# Mutating a minibinder against Vibrio vulnificus VV2_1464

The target was the UPF0145 protein VV2_1464 from Vibrio vulnificus.

Target sequence: MIVTTTQHIEGKKIIAYKGVIAGEAILGANLFKDLFAGIRDMVGGRSGTYERELERARTIAFQELEQKARELGANAIVGVDIDYEVLGQSNGMLMVSASGTAVVIE

Starting binder sequence: GEIIIYAFYRGKMKRFVYEVDEDEEESPETKARIKRDVMRFVRENRDDDDDDGELSLYLTRRR

Predicted starting complex, target first:
């Protein structure tokens, strides 16, 4: 699926607008914290850095964005924008949000 | 509701979706399903020559 910050895709026509969509990932809160720790202990290896966690949060945000586009019957997303927001005063939660317009191109 | 788990291992990513009732989200059955699925993903992508791979797990379910 083509995902772009531009409003148009060169060589393609937008034939339908399916709506504005967003995908989010929040770091710093996890319902399954103990389960995940247990799994990581069984697998071994290193824990990630904060920088790597941010990259993964962006990946999750885009995956959720694309999933919503597919559910609307879109085959592309235009006008994509990425935002970062610190949530919670002392918790240090970070939200990564990706938004865009789901479209059908031909 | 929906529980969505992202697993990152050795440069690979996999998305797991679990549709469970709110009172089953922390059930032993749900936790066992998640553990089994993640361990299968790890096993399928473990390198025989190197098993120092990083496993990262993320939960998202906000709607």
């Amino acid at each position: 699926m083509i995902v772009t910050t531009t409003q148009h895709i060169e060589g393609k026509k937008i034939i339908a607008y399916k709506g504005v969509i967003a995908g989010e990932a929040i770091l710093g809160a996890n319902l399954f914290k103990d389960l995940f720790a247990g799994i990581r202990d069984m697998v071994g290896g290193r824990s990630g850095t904060y920088e790597r966690e941010l990259e993964r949060a962006r990946t999750i945000a885009f995956q959720e964005l694309e999933q919503k586009a597919r559910e609307l019957g879109a085959n592309a997303i235009v006008g994509v924008d990425i935002d970062y927001e610190v949530l919670g005063q002392s918790n240090g939660m970070l939200m990564v949000s990706a938004s865009g317009t789901a479209v059908v191109i031909e | 509701g929906e529980i969505i788990i992202y697993a990152f291992y050795r440069g690979k990513m996999k998305r797991f979706v679990y549709e469970v009732d709110e009172d089953e989200e922390e059930s032993p059955e749900t936790k066992a399903r998640i553990k089994r699925d993640v361990m299968r993903f790890v096993r399928e992508n473990r390198d025989d020559d190197d098993d120092d791979g990083e496993l990262s797990l993320y939960l998202t379910r906000r709607r």

Every effect described here rests on a model's assessment of a predicted interface, so structures and outcomes alike were computed, not measured.

## Round 1: I3W

Binder I3, on the first strand, rested against target F32. Introducing I3W was predicted to lower binding sharply.

The model could no longer place the binder with confidence, leaving no contacts to interpret. Tryptophan may have been too bulky for the space isoleucine filled. The starting design remained the parent sequence.

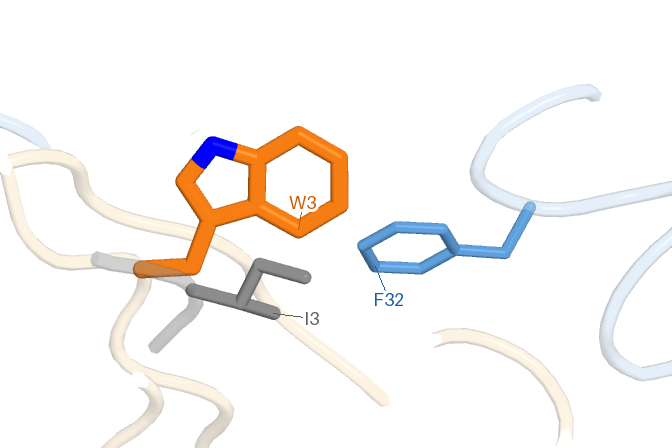
I3W beside target F32, with the old side chain in gray, the new one in orange and the target in blue. The close-ups each come from a single predicted structure, whose polar contacts are dashed; the text follows the consensus of the predictions, so the two can differ.

## Round 2: R46V

The binder's R46, in a loop, only grazed target V43. Given R46V, the variant was expected to fall short of the parent sequence in binding.

No reliable complex emerged, and so faint a contact did not explain the loss. Perhaps a beta-branched valine disturbed the loop's shape. Arginine stayed.

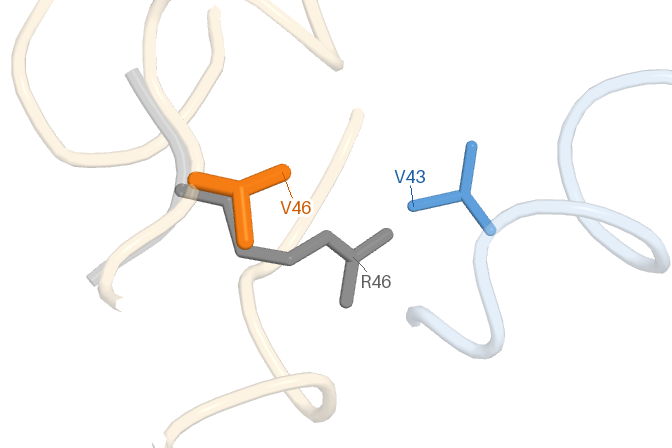
The binder mutation R46V near target V43.

## Round 3: G53L

Binder G53 lay in a loop, at the fringe of target G44, G45 and R46. The prediction marked G53L as probably a better binder.

The leucine merely brushed target V43, G44 and G45, and binder D52 lost its salt bridge to target R46. These contacts did not account for the gain, though replacing a flexible glycine may have steadied the loop. G53L joined the parent sequence.

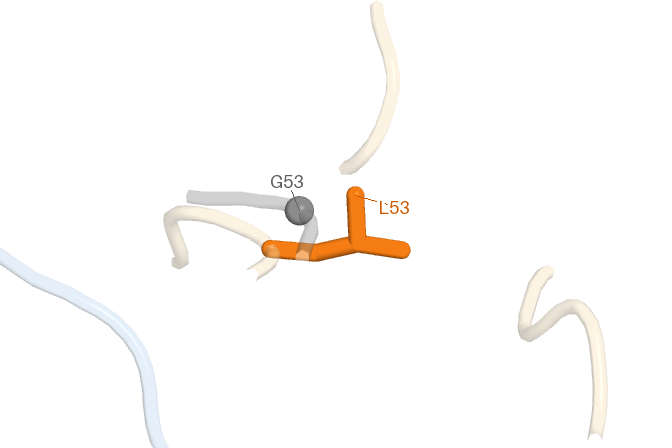
G53L, with no target residue near enough to be drawn.

## Round 4: E54D

Binder E54, next along the loop, formed salt bridges with target R52 and R56 and lay against G48, hydrogen bonding to its backbone. If tested for binding, E54D was expected to come out behind the parent sequence.

Aspartate kept the salt bridges but lost the contact with target G48, and binder S56 stopped packing against target R56. The shorter side chain may have reached the arginines only by shifting the loop. The mutation was dropped.

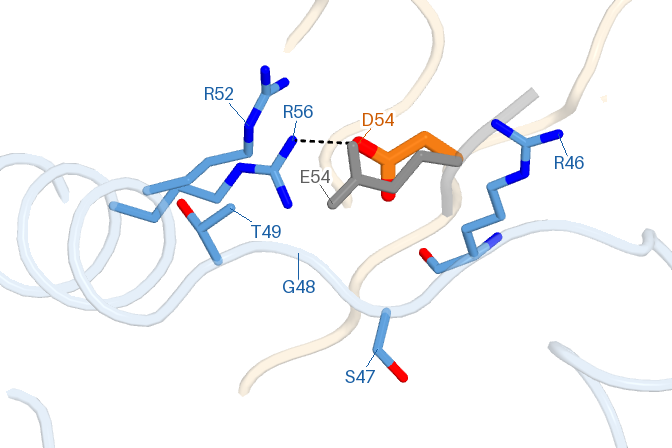
E54D with target R46, S47, G48, T49, R52 and R56.

## Round 5: E25M and Y58F

Binder E25, in a loop, skimmed target L31 and F32. Binder Y58, on the third strand, packed against target L27, E53, R56 and I60 and hydrogen bonded to E53. For E25M with Y58F, predicted binding was about steady.

M25 hardly reached target F32, while F58 gave up the hydrogen bond and added contact with target A57. The mutations could each have been neutral or could have offset one another. The parent sequence was unchanged.

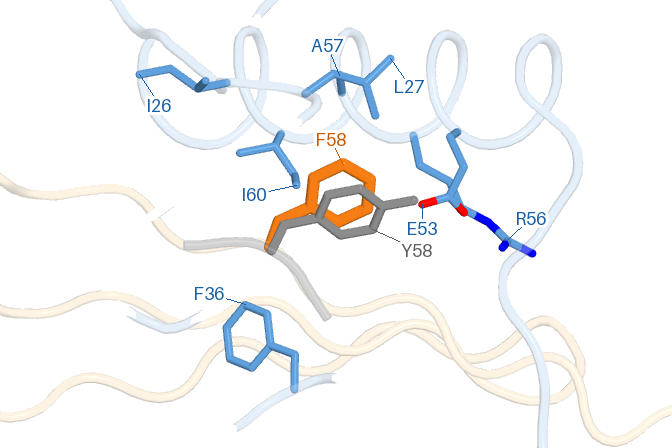
Y58F among target residues including L27, E53, R56, A57 and I60.

## Round 6: E54Q and L55I

Binder E54 still engaged target G48, R52 and R56, while its neighbor L55 leaned on target R40 and V43. With E54Q and L55I included, the design was predicted to outbind the parent sequence.

I55 kept the same partners. Q54 left the salt bridges and settled against target R40, G45 and R46, making a backbone-to-backbone hydrogen bond with R46. Binder D52 also bonded to that backbone, and binder L53 now packed against target R46 and R52.

A closer fit between the two loops probably outweighed the salt bridges, which often contribute little when exposed to water. This round alone could not divide the credit, and both mutations were kept.

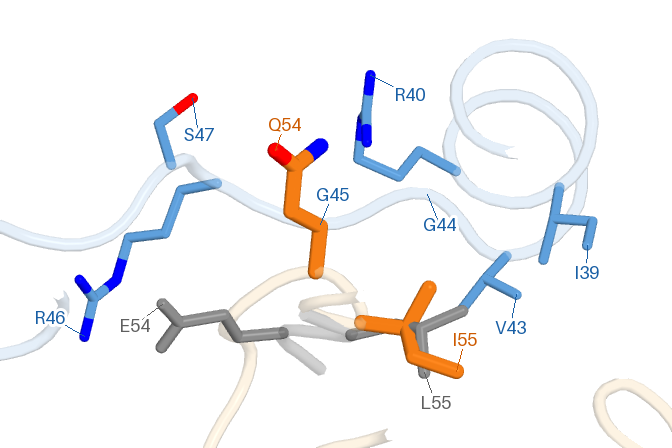
E54Q and L55I with target I39, R40 and V43 through S47.

## Round 7: Q54D

Binder Q54 now sat against target R40, G45 and R46. Introducing Q54D was predicted to weaken binding.

Aspartate hydrogen bonded to the backbone of target R46 and S47, but its neighbors lost ground. Binder D52 gave up its backbone bond, and L53 came away from target R46 and R52. The short, charged side chain seemed to favor a poorer arrangement of the loop as a whole. Glutamine was retained.

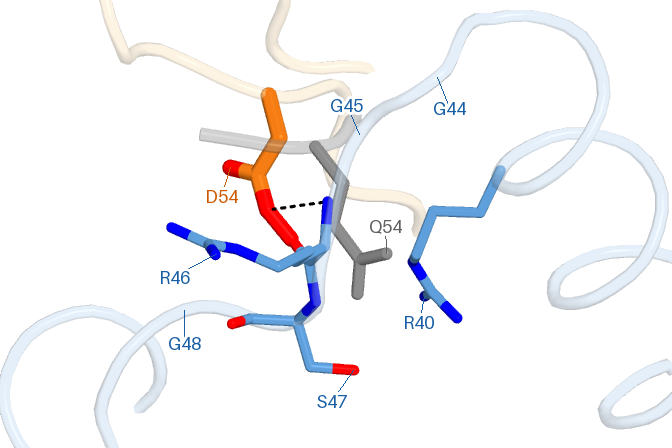
Q54D beside target R40 and G44 through G48.

## Round 8: F8Y and L53D

Binder F8, on the first strand, covered R56, T59 and I60 on a target helix, and binder L53 touched target R46 and R52. Given F8Y and L53D, the variant was expected to bind less well than the parent sequence.

Y8 lost contact with target T59, and D53 only grazed V43, G44 and G45. Binder Y6 and M13 also drew away from target Q63. Both mutations added polarity where nonpolar side chains had been packing, so either could have been responsible. Neither was kept.

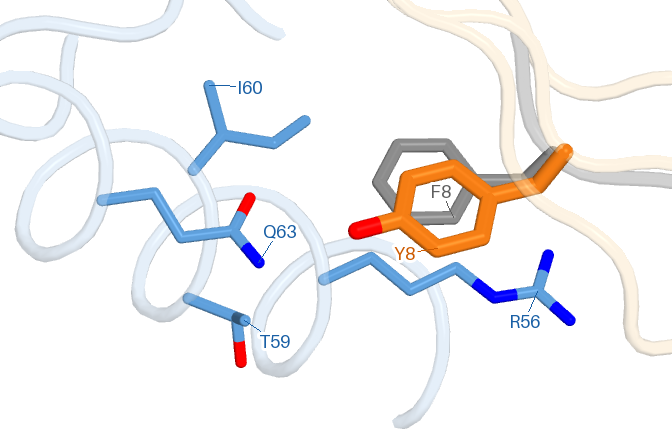
F8Y with target R56, T59, I60 and Q63.

## Round 9: Y58F

In the current parent sequence, binder Y58 contacted target L27, R56 and I60, without its earlier hydrogen bond to E53. If tested alone, Y58F was expected to come out ahead in binding.

Phenylalanine kept those partners and added target E53 and A57, while binder S56 gained a hydrogen bond to target E53. Removing the hydroxyl probably let the ring settle further into this partly nonpolar patch. In round 5, the same mutation had cost a hydrogen bond and had come with E25M and a different loop, any of which might have masked a benefit. Y58F was carried forward.

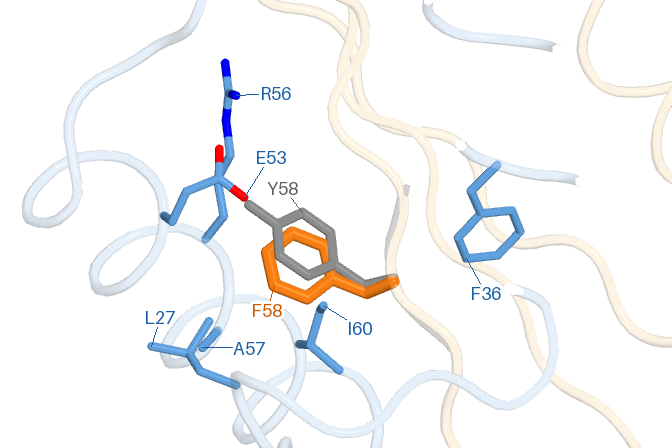
Y58F with target L27, F36, E53, R56, A57 and I60.

## Round 10: Q54E

Binder Q54 lay along target R40, G45 and R46, bonded backbone to backbone with R46. For Q54E, which restored the starting residue, computed binding was far lower.

Glutamate went back to target G48 and the salt bridges with R52 and R56, abandoning the backbone bond. More distant contacts vanished too, including binder Y9 with target V43 and binder E26 with target L31. Because glutamate and glutamine are nearly the same size, the charge probably drew the loop into a less favorable position. This suggested that E54Q had mattered in round 6, and Q54 stayed.

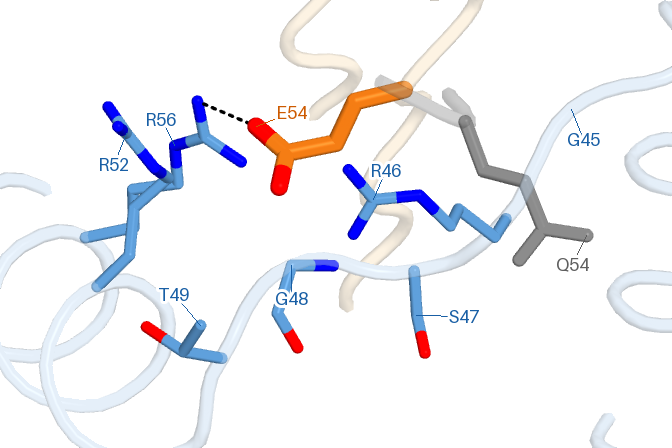
Q54E with target G45 through T49, R52 and R56.

## Round 11: I5W

Binder I5, on the first strand, nestled against target F32 and F36. With I5W included, the design was predicted to underperform the parent sequence by a wide margin.

As with I3W, the model found no trustworthy binding arrangement. This face of the strand probably lacked room for so large a ring system. The mutation was discarded.

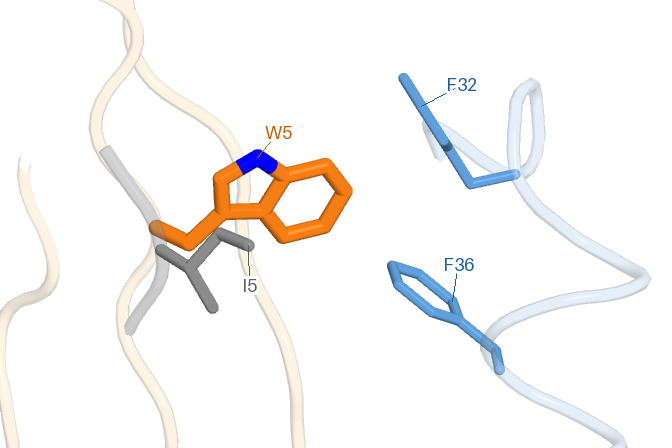
I5W beside target F32 and F36.

## Round 12: Q54D and T60V

Binder Q54 contacted target R40, G45 and R46, while binder T60, on the third strand, scarcely reached target E24 and I60. Introducing Q54D and T60V was predicted to reduce binding.

D54 kept the backbone bond to target R46 and formed a salt bridge with R40, but no longer packed against G45 or R46. V60 met target E64, and binder R63 gained contacts with target K68 and E71. With so much gained, the contacts did not clearly explain the decline, although it echoed Q54D alone. The pair was dropped.

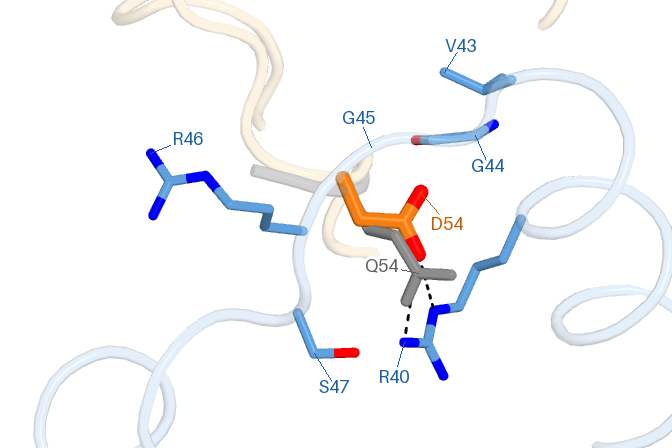
Q54D with target R40 and V43 through S47.

## Round 13: Q54D and L59A

Binder Q54 again started against target R40, G45 and R46. Binder L59, on the third strand, pressed on target L31, F32 and F36. Given Q54D and L59A, the variant was expected to surpass the parent sequence in binding.

D54 held on to target G45 and the backbone bond with R46. Despite its size, A59 kept all of leucine's partners, and binder R61 newly reached target L31. A smaller side chain may have let the strand sit closer to this hydrophobic patch. Since Q54D had fared poorly elsewhere, L59A was the likelier source of the gain, but it was never tried alone and the two may have worked together. Both entered the parent sequence.

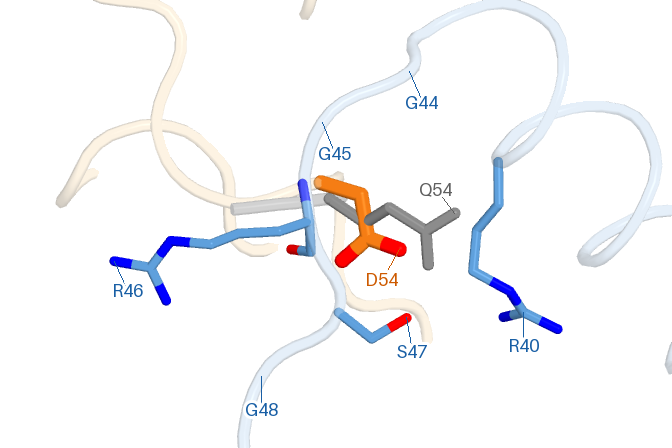
Q54D near target R40 and G44 through G48.

## Round 14: R15H and L53W

Binder R15, on the second strand, formed a salt bridge with target E64, and binder L53 rested on target R46. The prediction labeled R15H with L53W as probably a worse binder.

H15 made no consistent contact with the target, and W53 only skirted G44, G45 and R46. Binder D54 shifted toward target S47 and G48. The lost salt bridge, a loop displaced by tryptophan, or both could have caused the decline. Neither mutation was adopted.

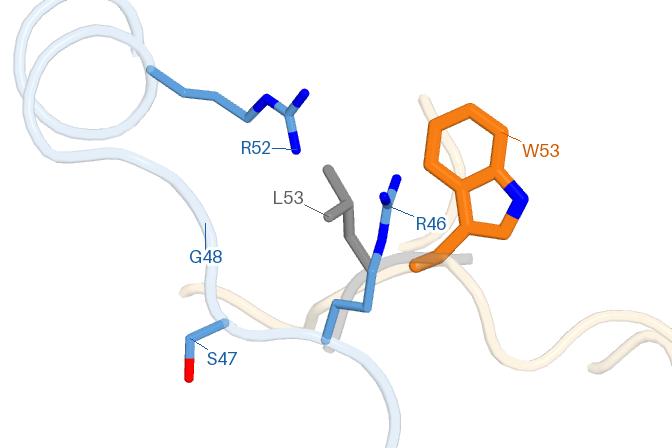
L53W with target R46, S47, G48 and R52.

## The final design

The best design came from round 13. It carried G53L, E54D, L55I, Y58F and L59A relative to the start, and was predicted to bind far better, with a confidently modeled interface.

Final binder sequence: GEIIIYAFYRGKMKRFVYEVDEDEEESPETKARIKRDVMRFVRENRDDDDDDLDISLFATRRR

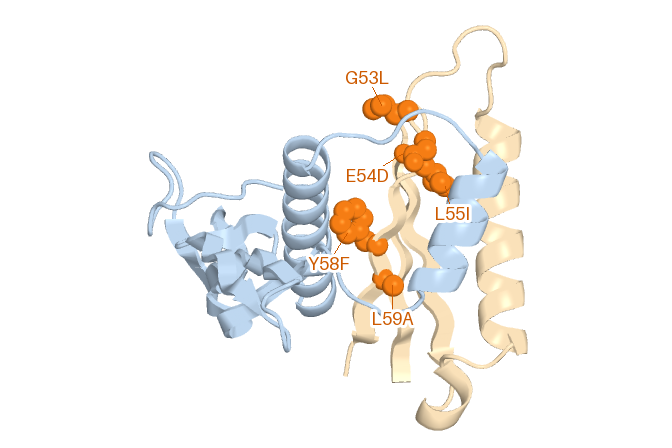
The final complex, with the target in pale blue, the binder in pale orange and side chains that differ from the start as orange spheres.

## What this target wants from a binder

The predictions favored compact nonpolar side chains against the target's hydrophobic patch around L31, F32, F36 and I39. Binder I3, I5, L57 and A59 supplied these, while I34, V38, M39 and V42 on the binder's helix extended the coverage toward target V43.

Along the target helix running through R56 and I60, the favored design used the aromatic rings of binder Y6, F8 and F58, with phenylalanine preferred at 58 once tyrosine's hydroxyl had no target partner. Binder R15 and R62 added salt bridges to target E64 and E71.

At the target's G44 to G48 loop, fit appeared to count for more than charge pairing. The predictions favored binder L53 and I55, with positions 52 and 54 bonded backbone to backbone with target R46. Glutamine beat both acidic residues at 54 in single mutations, and aspartate came out ahead only alongside L59A.

The predictions argued most strongly against tryptophan at binder positions 3 and 5 and a return to glutamate at 54. They also disfavored valine at binder position 46 and, as pairs, F8Y with L53D, Q54D with T60V, and R15H with L53W.